User: How can a small helical binder grip a site where greasy, aromatic side chains lie among charged groups and exposed backbone? The target is an MSMEG_0570 family protein from Gordonia, possibly just one domain.

Target: MPEMTVQVRWPDGLFRQYYSPSLVLHDHLAPGSYRVDDFRLRATTALEEASARVRAKYGFACTSAAASAEAIVSDAARHPDSAEVEVVSMYPPLPAHTVSTPVVASLHPGSTSGEKDS

Starting binder: QSRLERIQERFARDAGMSPEQMRDFYNEYEGSQLGLTMLVRTARKMGYSEAEVRRIVEEEARRHAKRYPDRHYRPDLDQVLNQ

Structure prediction before any mutation:
Amino acid sequence: MPEMTVQVRWPDGLFRQYYSPSLVLHDHLAPGSYRVDDFRLRATTALEEASARVRAKYGFACTSAAASAEAIVSDAARHPDSAEVEVVSMYPPLPAHTVSTPVVASLHPGSTSGEKDS
Amino acid sequence: QSRLERIQERFARDAGMSPEQMRDFYNEYEGSQLGLTMLVRTARKMGYSEAEVRRIVEEEARRHAKRYPDRHYRPDLDQVLNQ
Repeated sequence: MPEMTVQVRWPDGLFRQYYSPSLVLHDHLAPGSYRVDDFRLRATTALEEASARVRAKYGFACTSAAASAEAIVSDAARHPDSAEVEVVSMYPPLPAHTVSTPVVASLHPGSTSGEKDS
Repeated sequence: QSRLERIQERFARDAGMSPEQMRDFYNEYEGSQLGLTMLVRTARKMGYSEAEVRRIVEEEARRHAKRYPDRHYRPDLDQVLNQ
């Protein structure tokens, strides 16, 4: 599966998920904090590349990548450029290419303190 | 020829895909958000009702989830159906 999602926390605490038809977002983003303007540029550039890969291989414009880019632009416009946005996670967390993926880096499974309080 | 196959072939014709490109596209994106989104858009263009479109999408998502139970990601069907 060549597709992925990115989970983002905006400066006001809003969580959003964005879809990409390509793993290329890993070339542009990693989990961590970004300025809003930097995240927007990185994410939309990556989605343009993802769309270009779909178009090159299959001959049609990728509306899902365009919709994600539009949503990111719209969400970013609600915040100052210098505010902080967090890339919380990216799924799958590793590229499909295994050559540069050290398996030992995943020994820290996310937060272990999260128990369900029900 | 199944309903799903007719929709997929219509999309491939509209996009100008060869039969090989169509097969490769669905091998990579079957049951994905992109694949389901294109299925919805094409079915609507062909005149399927919203109830039929929902059923087609839900059946394909279920079939794909059953076939690939270890997949990390599931498509957002509300987003798929609202696009």

Expert: It has to cover the nonpolar surface without stranding polar groups that lose their water. All structures and binding effects here are computed, not measured. At the start, binder F11, A15, F25 and M38 surround target F60, while binder M17, F25 and Y29 meet target Y58. The backbones of binder Q33 and L34 hydrogen-bond to target E3 and Y19, respectively.

User: Tell me what changing the binder by V40A, K45R and Y73Q does to predicted affinity.

Expert: It raises it. Loop residue Y73 lies against target E3, T5 and Y19; glutamine meets target Y91 instead, and binder Q83 gains a hydrogen bond to target S64. Positions 40 and 45, in helix 3, make no lasting contact. No single change can claim the credit, and all three carry forward.

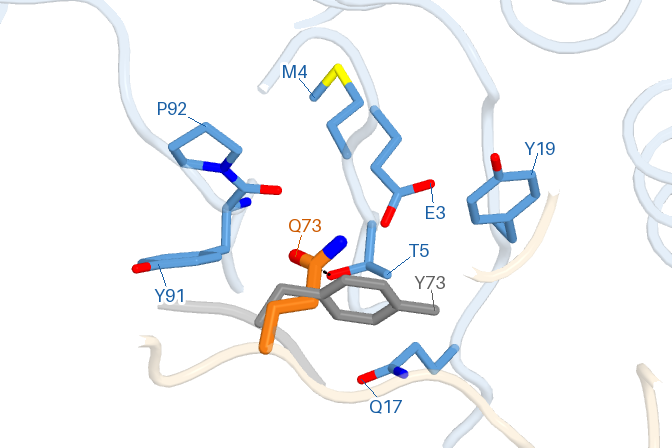
Y73Q near target E3, T5, Y19 and Y91, with the old side chain gray, the new one orange and target residues blue. Dashes in these pictures mark polar contacts in a single prediction; the text goes by what most predictions agree on, which may be fewer bonds.

User: Classify the predicted effect of Y29D on binding: increased, decreased or unchanged.

Expert: Greatly decreased. Y29, in helix 2, rests against target P2 and Y58 and hydrogen-bonds to the backbone of target P21. With aspartate, no reliable complex emerges. A short, charged side chain probably cannot replace that ring among nonpolar neighbours.

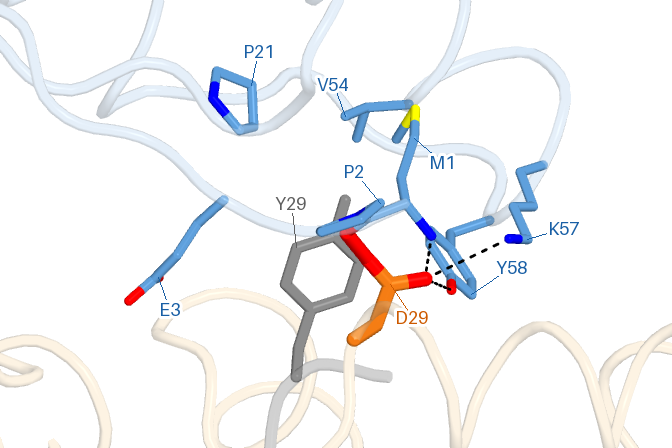
Y29D near target P2, P21 and Y58.

User: Up, down or flat: predicted binding after H72L?

Expert: Flat. This loop histidine grazes target Y91, and leucine settles against it more fully, apparently to little benefit. H72 stays.

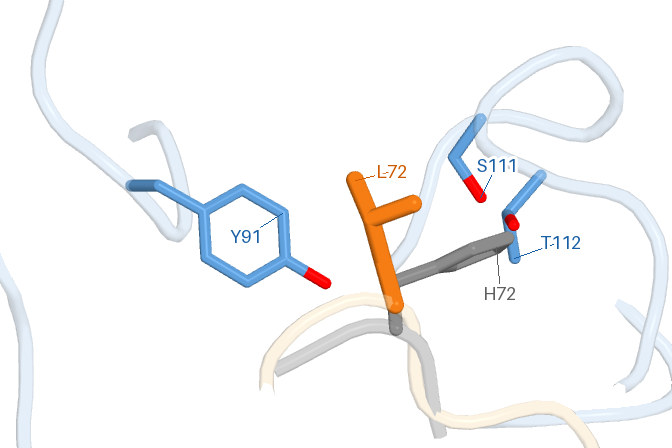
H72L near target Y91, with the old binder laid onto the new pose.

User: Would the Y29H, Q73Y variant be expected to bind less well than the best design so far?

Expert: Yes, less well. H29 hydrogen-bonds to target E3 and Y58 but gives up target P2 and P21. Y73 finds no stable partner, and the bond from binder Q83 to target S64 disappears. New polar contacts may not repay the lost ones, though either change could be responsible.

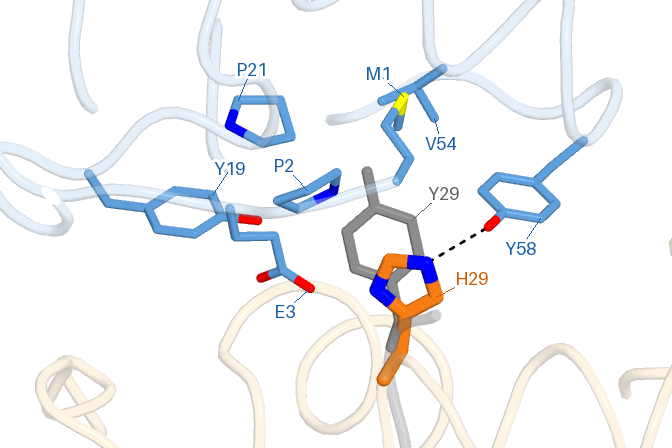
Y29H near target P2, E3, P21 and Y58.

User: What happens to predicted affinity with A65R and Q79A?

Expert: It holds steady. Position 65, in helix 4, has no lasting target contact either way, and Q79, in helix 5, only brushes target Y19, so alanine sacrifices little. Neither is kept.

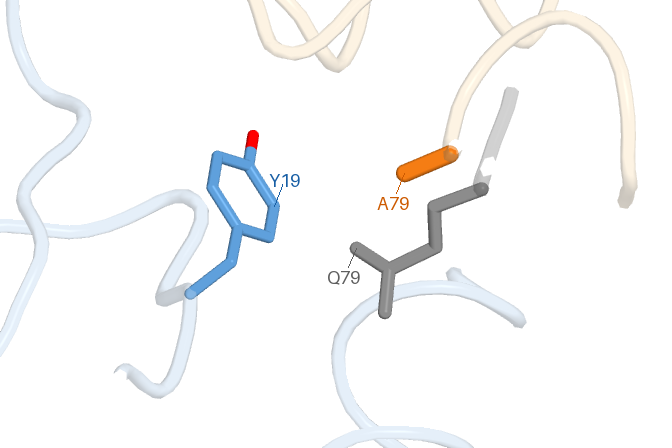
Q79A near target Y19.

User: Does E58R make this a better binder in the predictions?

Expert: No, it is about the same. Binder H72 picks up target Y91, but this helix 4 position engages nothing with either charge, which probably explains the tolerance.

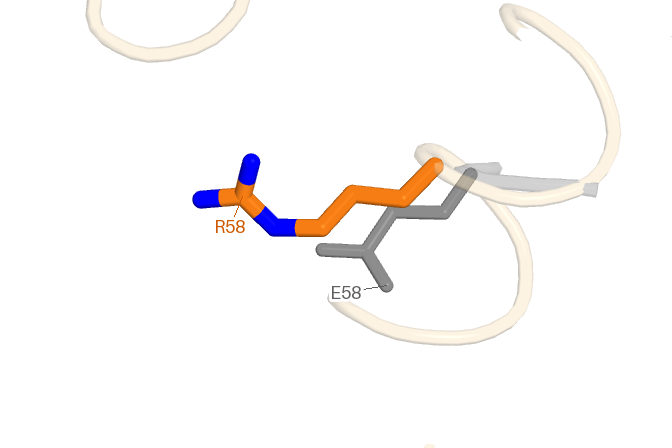
E58R, with no target residue close enough to draw.

User: Tell me what M22R and V53T do to computed affinity.

Expert: They raise it, and both carry forward. These positions, in helices 2 and 4, become more polar but have no persistent target contact before or after. The contacts do not explain the gain.

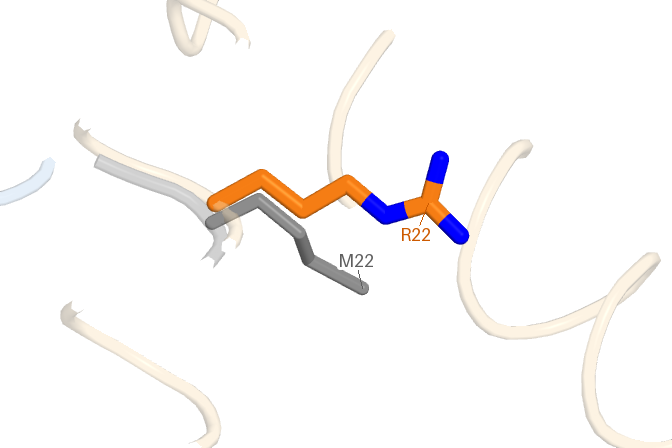
M22R, with no target residue close enough to draw.

User: How would you classify the predicted effect of L34M with Q73Y?

Expert: Decreased binding. L34, in helix 3, sits against target V54 and F60. Methionine keeps these and the backbone bond, adding side-chain contact with target Y19, P21 and C62. Y73 also spreads over more surface. However, binder S32 and R71 leave target M1, and binder Q83 loses its bond to target S64. Broader local contact may come at a cost elsewhere.

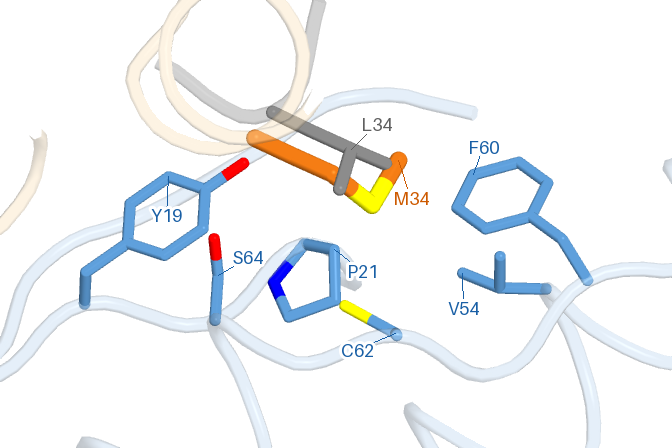
L34M near target Y19, P21, V54, F60 and C62.

User: Up, down or flat in the model: Q21Y with L34Y?

Expert: Sharply down, with no dependable binding arrangement. Q21, in helix 2, normally hydrogen-bonds to the backbone of target K57. Tyrosine might disrupt that, or be too bulky for leucine's place beside target V54 and F60; the pairing leaves this open.

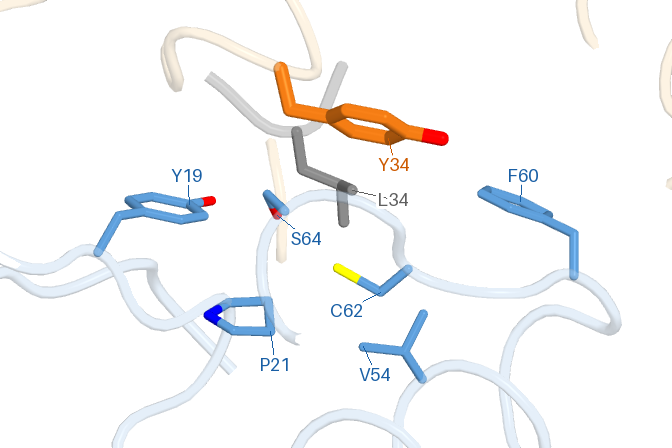
L34Y near target Y19, V54 and F60.

User: Would S32Y with Q79M be predicted to bind less well than the best design so far?

Expert: No, about as well. Loop position 32 trades target M1 for E3, and M79 leans on target Y19, which glutamine only skims. Binder R71 also loses target M1, so gains and losses may cancel. Neither change is kept.

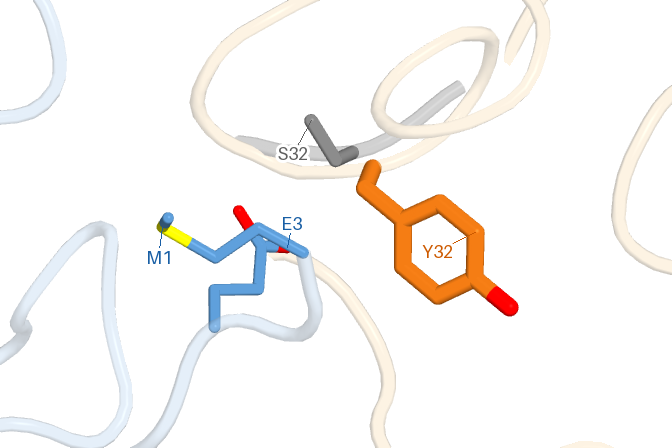
S32Y near target M1 and E3.

User: What happens to modelled affinity when G31D and H72N are introduced?

Expert: It falls. Loop position 31 skims target M1 either way, N72 makes only a glancing new contact with target T5, and binder Y68 replaces R71 against target M1. These shifts explain little. Losing glycine could strain the loop, but that is conjecture.

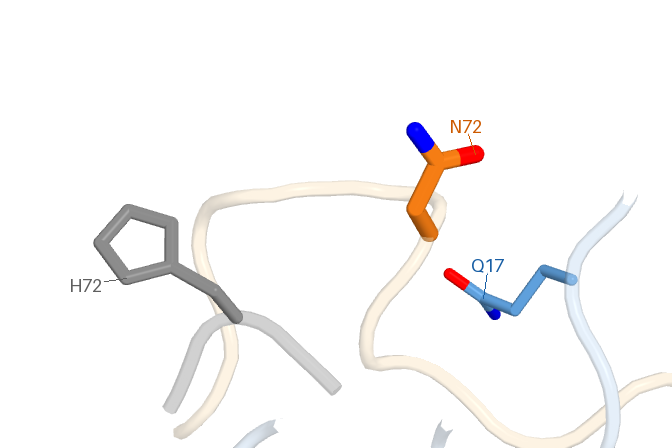
H72N near target Q17, with the old binder laid onto the new pose.

User: Do F11G and Q83T make a better binder, as predicted?

Expert: No, a much worse one. Glycine removes the helix 1 ring that lies against target F60, and may loosen that helix too. At the binder's end, Q83 bonds to target S64 and contacts target A67, whereas the shorter threonine merely grazes target T63 and A67. Either loss could matter.

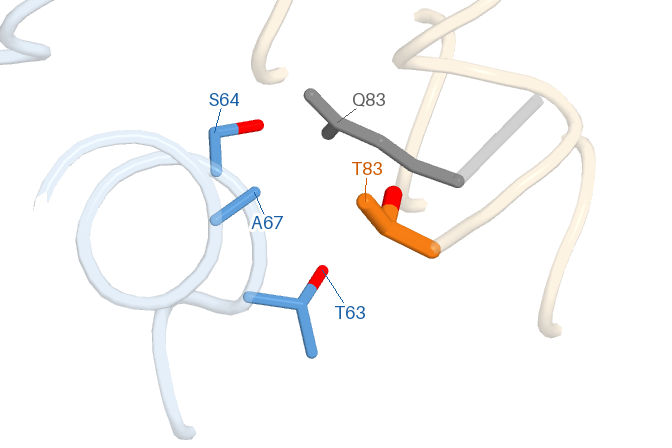
Q83T near target T63, S64 and A67.

User: Tell me what D24E and F25L do to predicted affinity.

Expert: They lower it greatly, leaving no trustworthy model of the complex. In helix 2, D24 hardly reaches target Y58, while F25 contacts both target Y58 and F60. Losing that bridging ring is the likelier cause, though it is not tested alone.

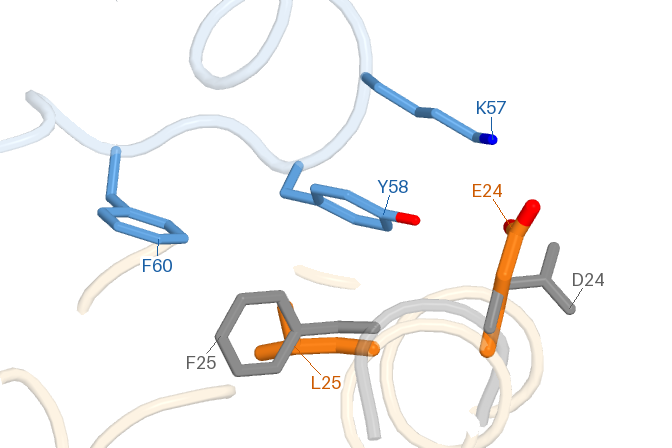
F25L and D24E near target K57, Y58 and F60, with the variant laid onto the earlier design's pose.

User: Classify predicted binding after Y29F: increased, decreased or unchanged.

Expert: Decreased. Phenylalanine still touches target P21 and Y58, but lacks the hydroxyl that bonds to the backbone of target P21. It shifts from target P2 to M1, which binder S32 and R71 lose. Together with aspartate and histidine, this suggests the position needs both ring and hydroxyl.

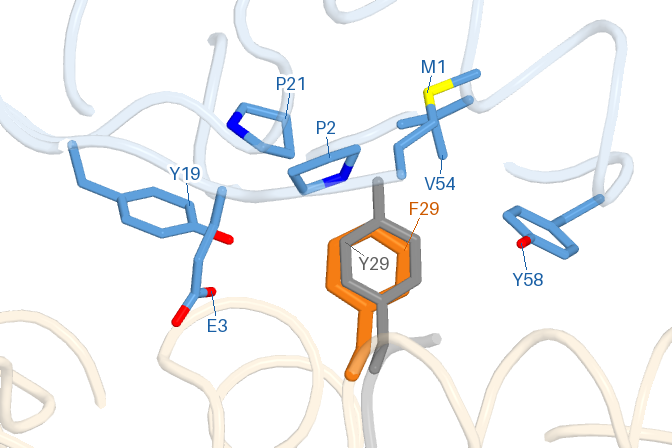
Y29F near target M1, P2, P21 and Y58.

User: Up, down or flat: computed binding after G35A and R41H?

Expert: Up, and both helix 3 changes carry forward. R41 simply rests against target T63, whereas histidine hydrogen-bonds to it. Binder L34 gains a backbone bond to target E3, although binder A15 loses target F60. A35 makes no lasting contact but may stabilize the helix, so the credit remains unassigned.

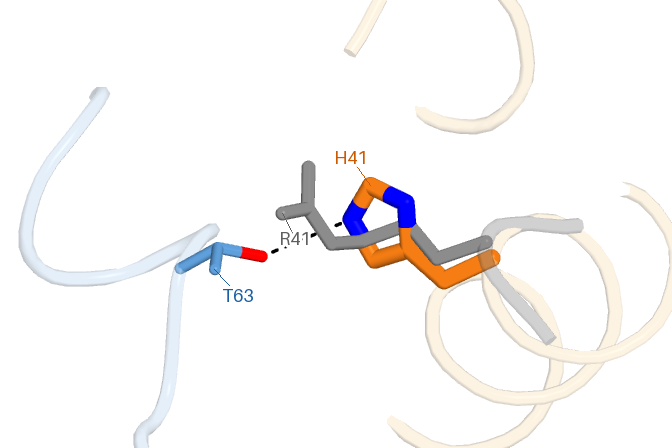
R41H near target T63.

User: Would the L34K, Q83S variant be expected to bind less well than the best design so far?

Expert: Yes, far less well; no convincing complex forms. Lysine puts a charge where leucine meets nonpolar target V54 and F60, and serine may be too short to keep glutamine's bond to target S64. Either could contribute.

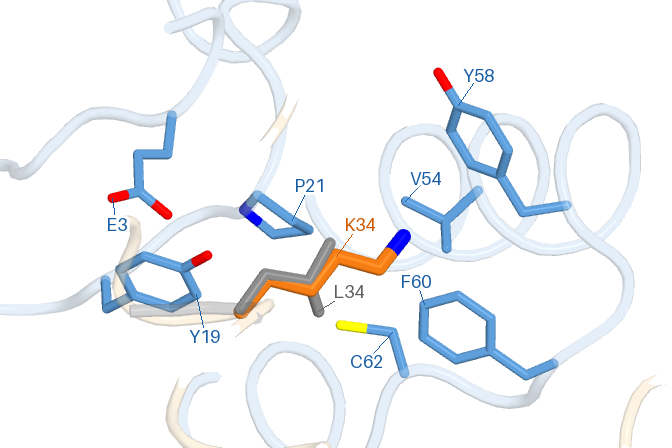
L34K near target Y19, V54 and F60, with the variant laid onto the earlier design's pose.

User: What happens to predicted affinity with Q21T?

Expert: It rises, and the change is kept. Threonine gives up the hydrogen bond to the backbone of target K57 and nestles against target Y58. A compact side chain on that ring plausibly offers more than a flexible glutamine's bond.

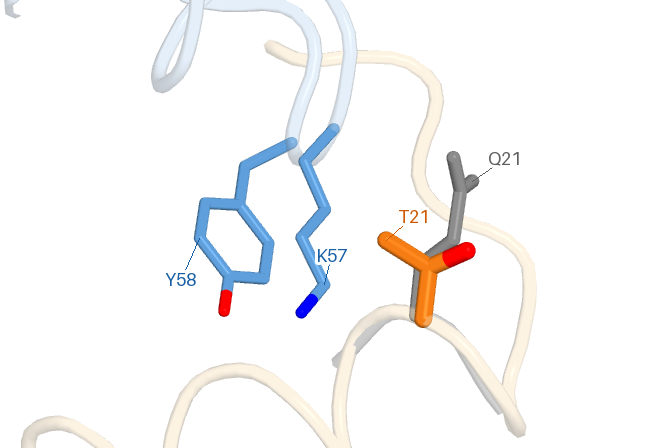
Q21T near target K57 and Y58.

User: Which design comes out best overall?

Expert: That last variant, predicted to bind far better than the start. It carries Q21T, M22R, G35A, V40A, R41H, K45R, V53T and Y73Q.

Final binder: QSRLERIQERFARDAGMSPETRRDFYNEYEGSQLALTMLAHTARRMGYSEAETRRIVEEEARRHAKRYPDRHQRPDLDQVLNQ

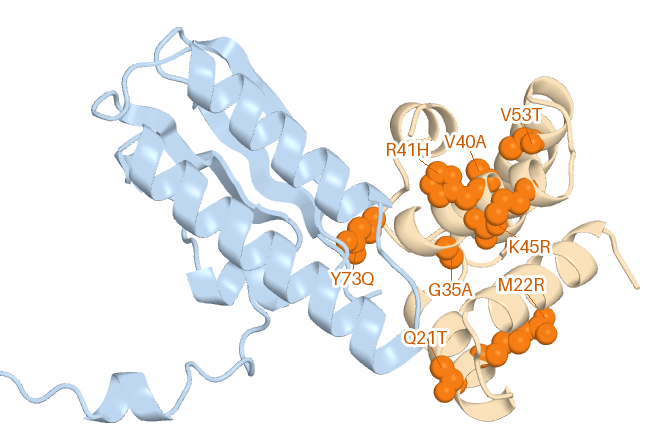
The final complex, with the target pale blue, the binder pale orange and side chains that differ from the start as orange spheres.

User: What does this target want from a binder?

Expert: The predictions favor nonpolar cover for target Y58 and F60, supplied by binder F11, A15, M17, F25 and M38, with a compact threonine at 21. They favor tyrosine at 29, whose hydroxyl reaches the backbone of target P21, and leucine at 34, beside target V54 and F60. The backbone at binder positions 33 and 34 bonds to target E3 and Y19. Around this core, binder H41, Q73 and Q83 offer polar partners for target T63, the E3 backbone and S64, respectively.

They disfavor charge or loss of the hydroxyl at binder position 29. On the evidence of paired changes only, they also disfavor shrinking F11, F25 or Q83, restoring tyrosine at 73, and putting methionine, tyrosine or lysine at 34. Extra contact at 32, 72 or 79 brings no clear predicted gain.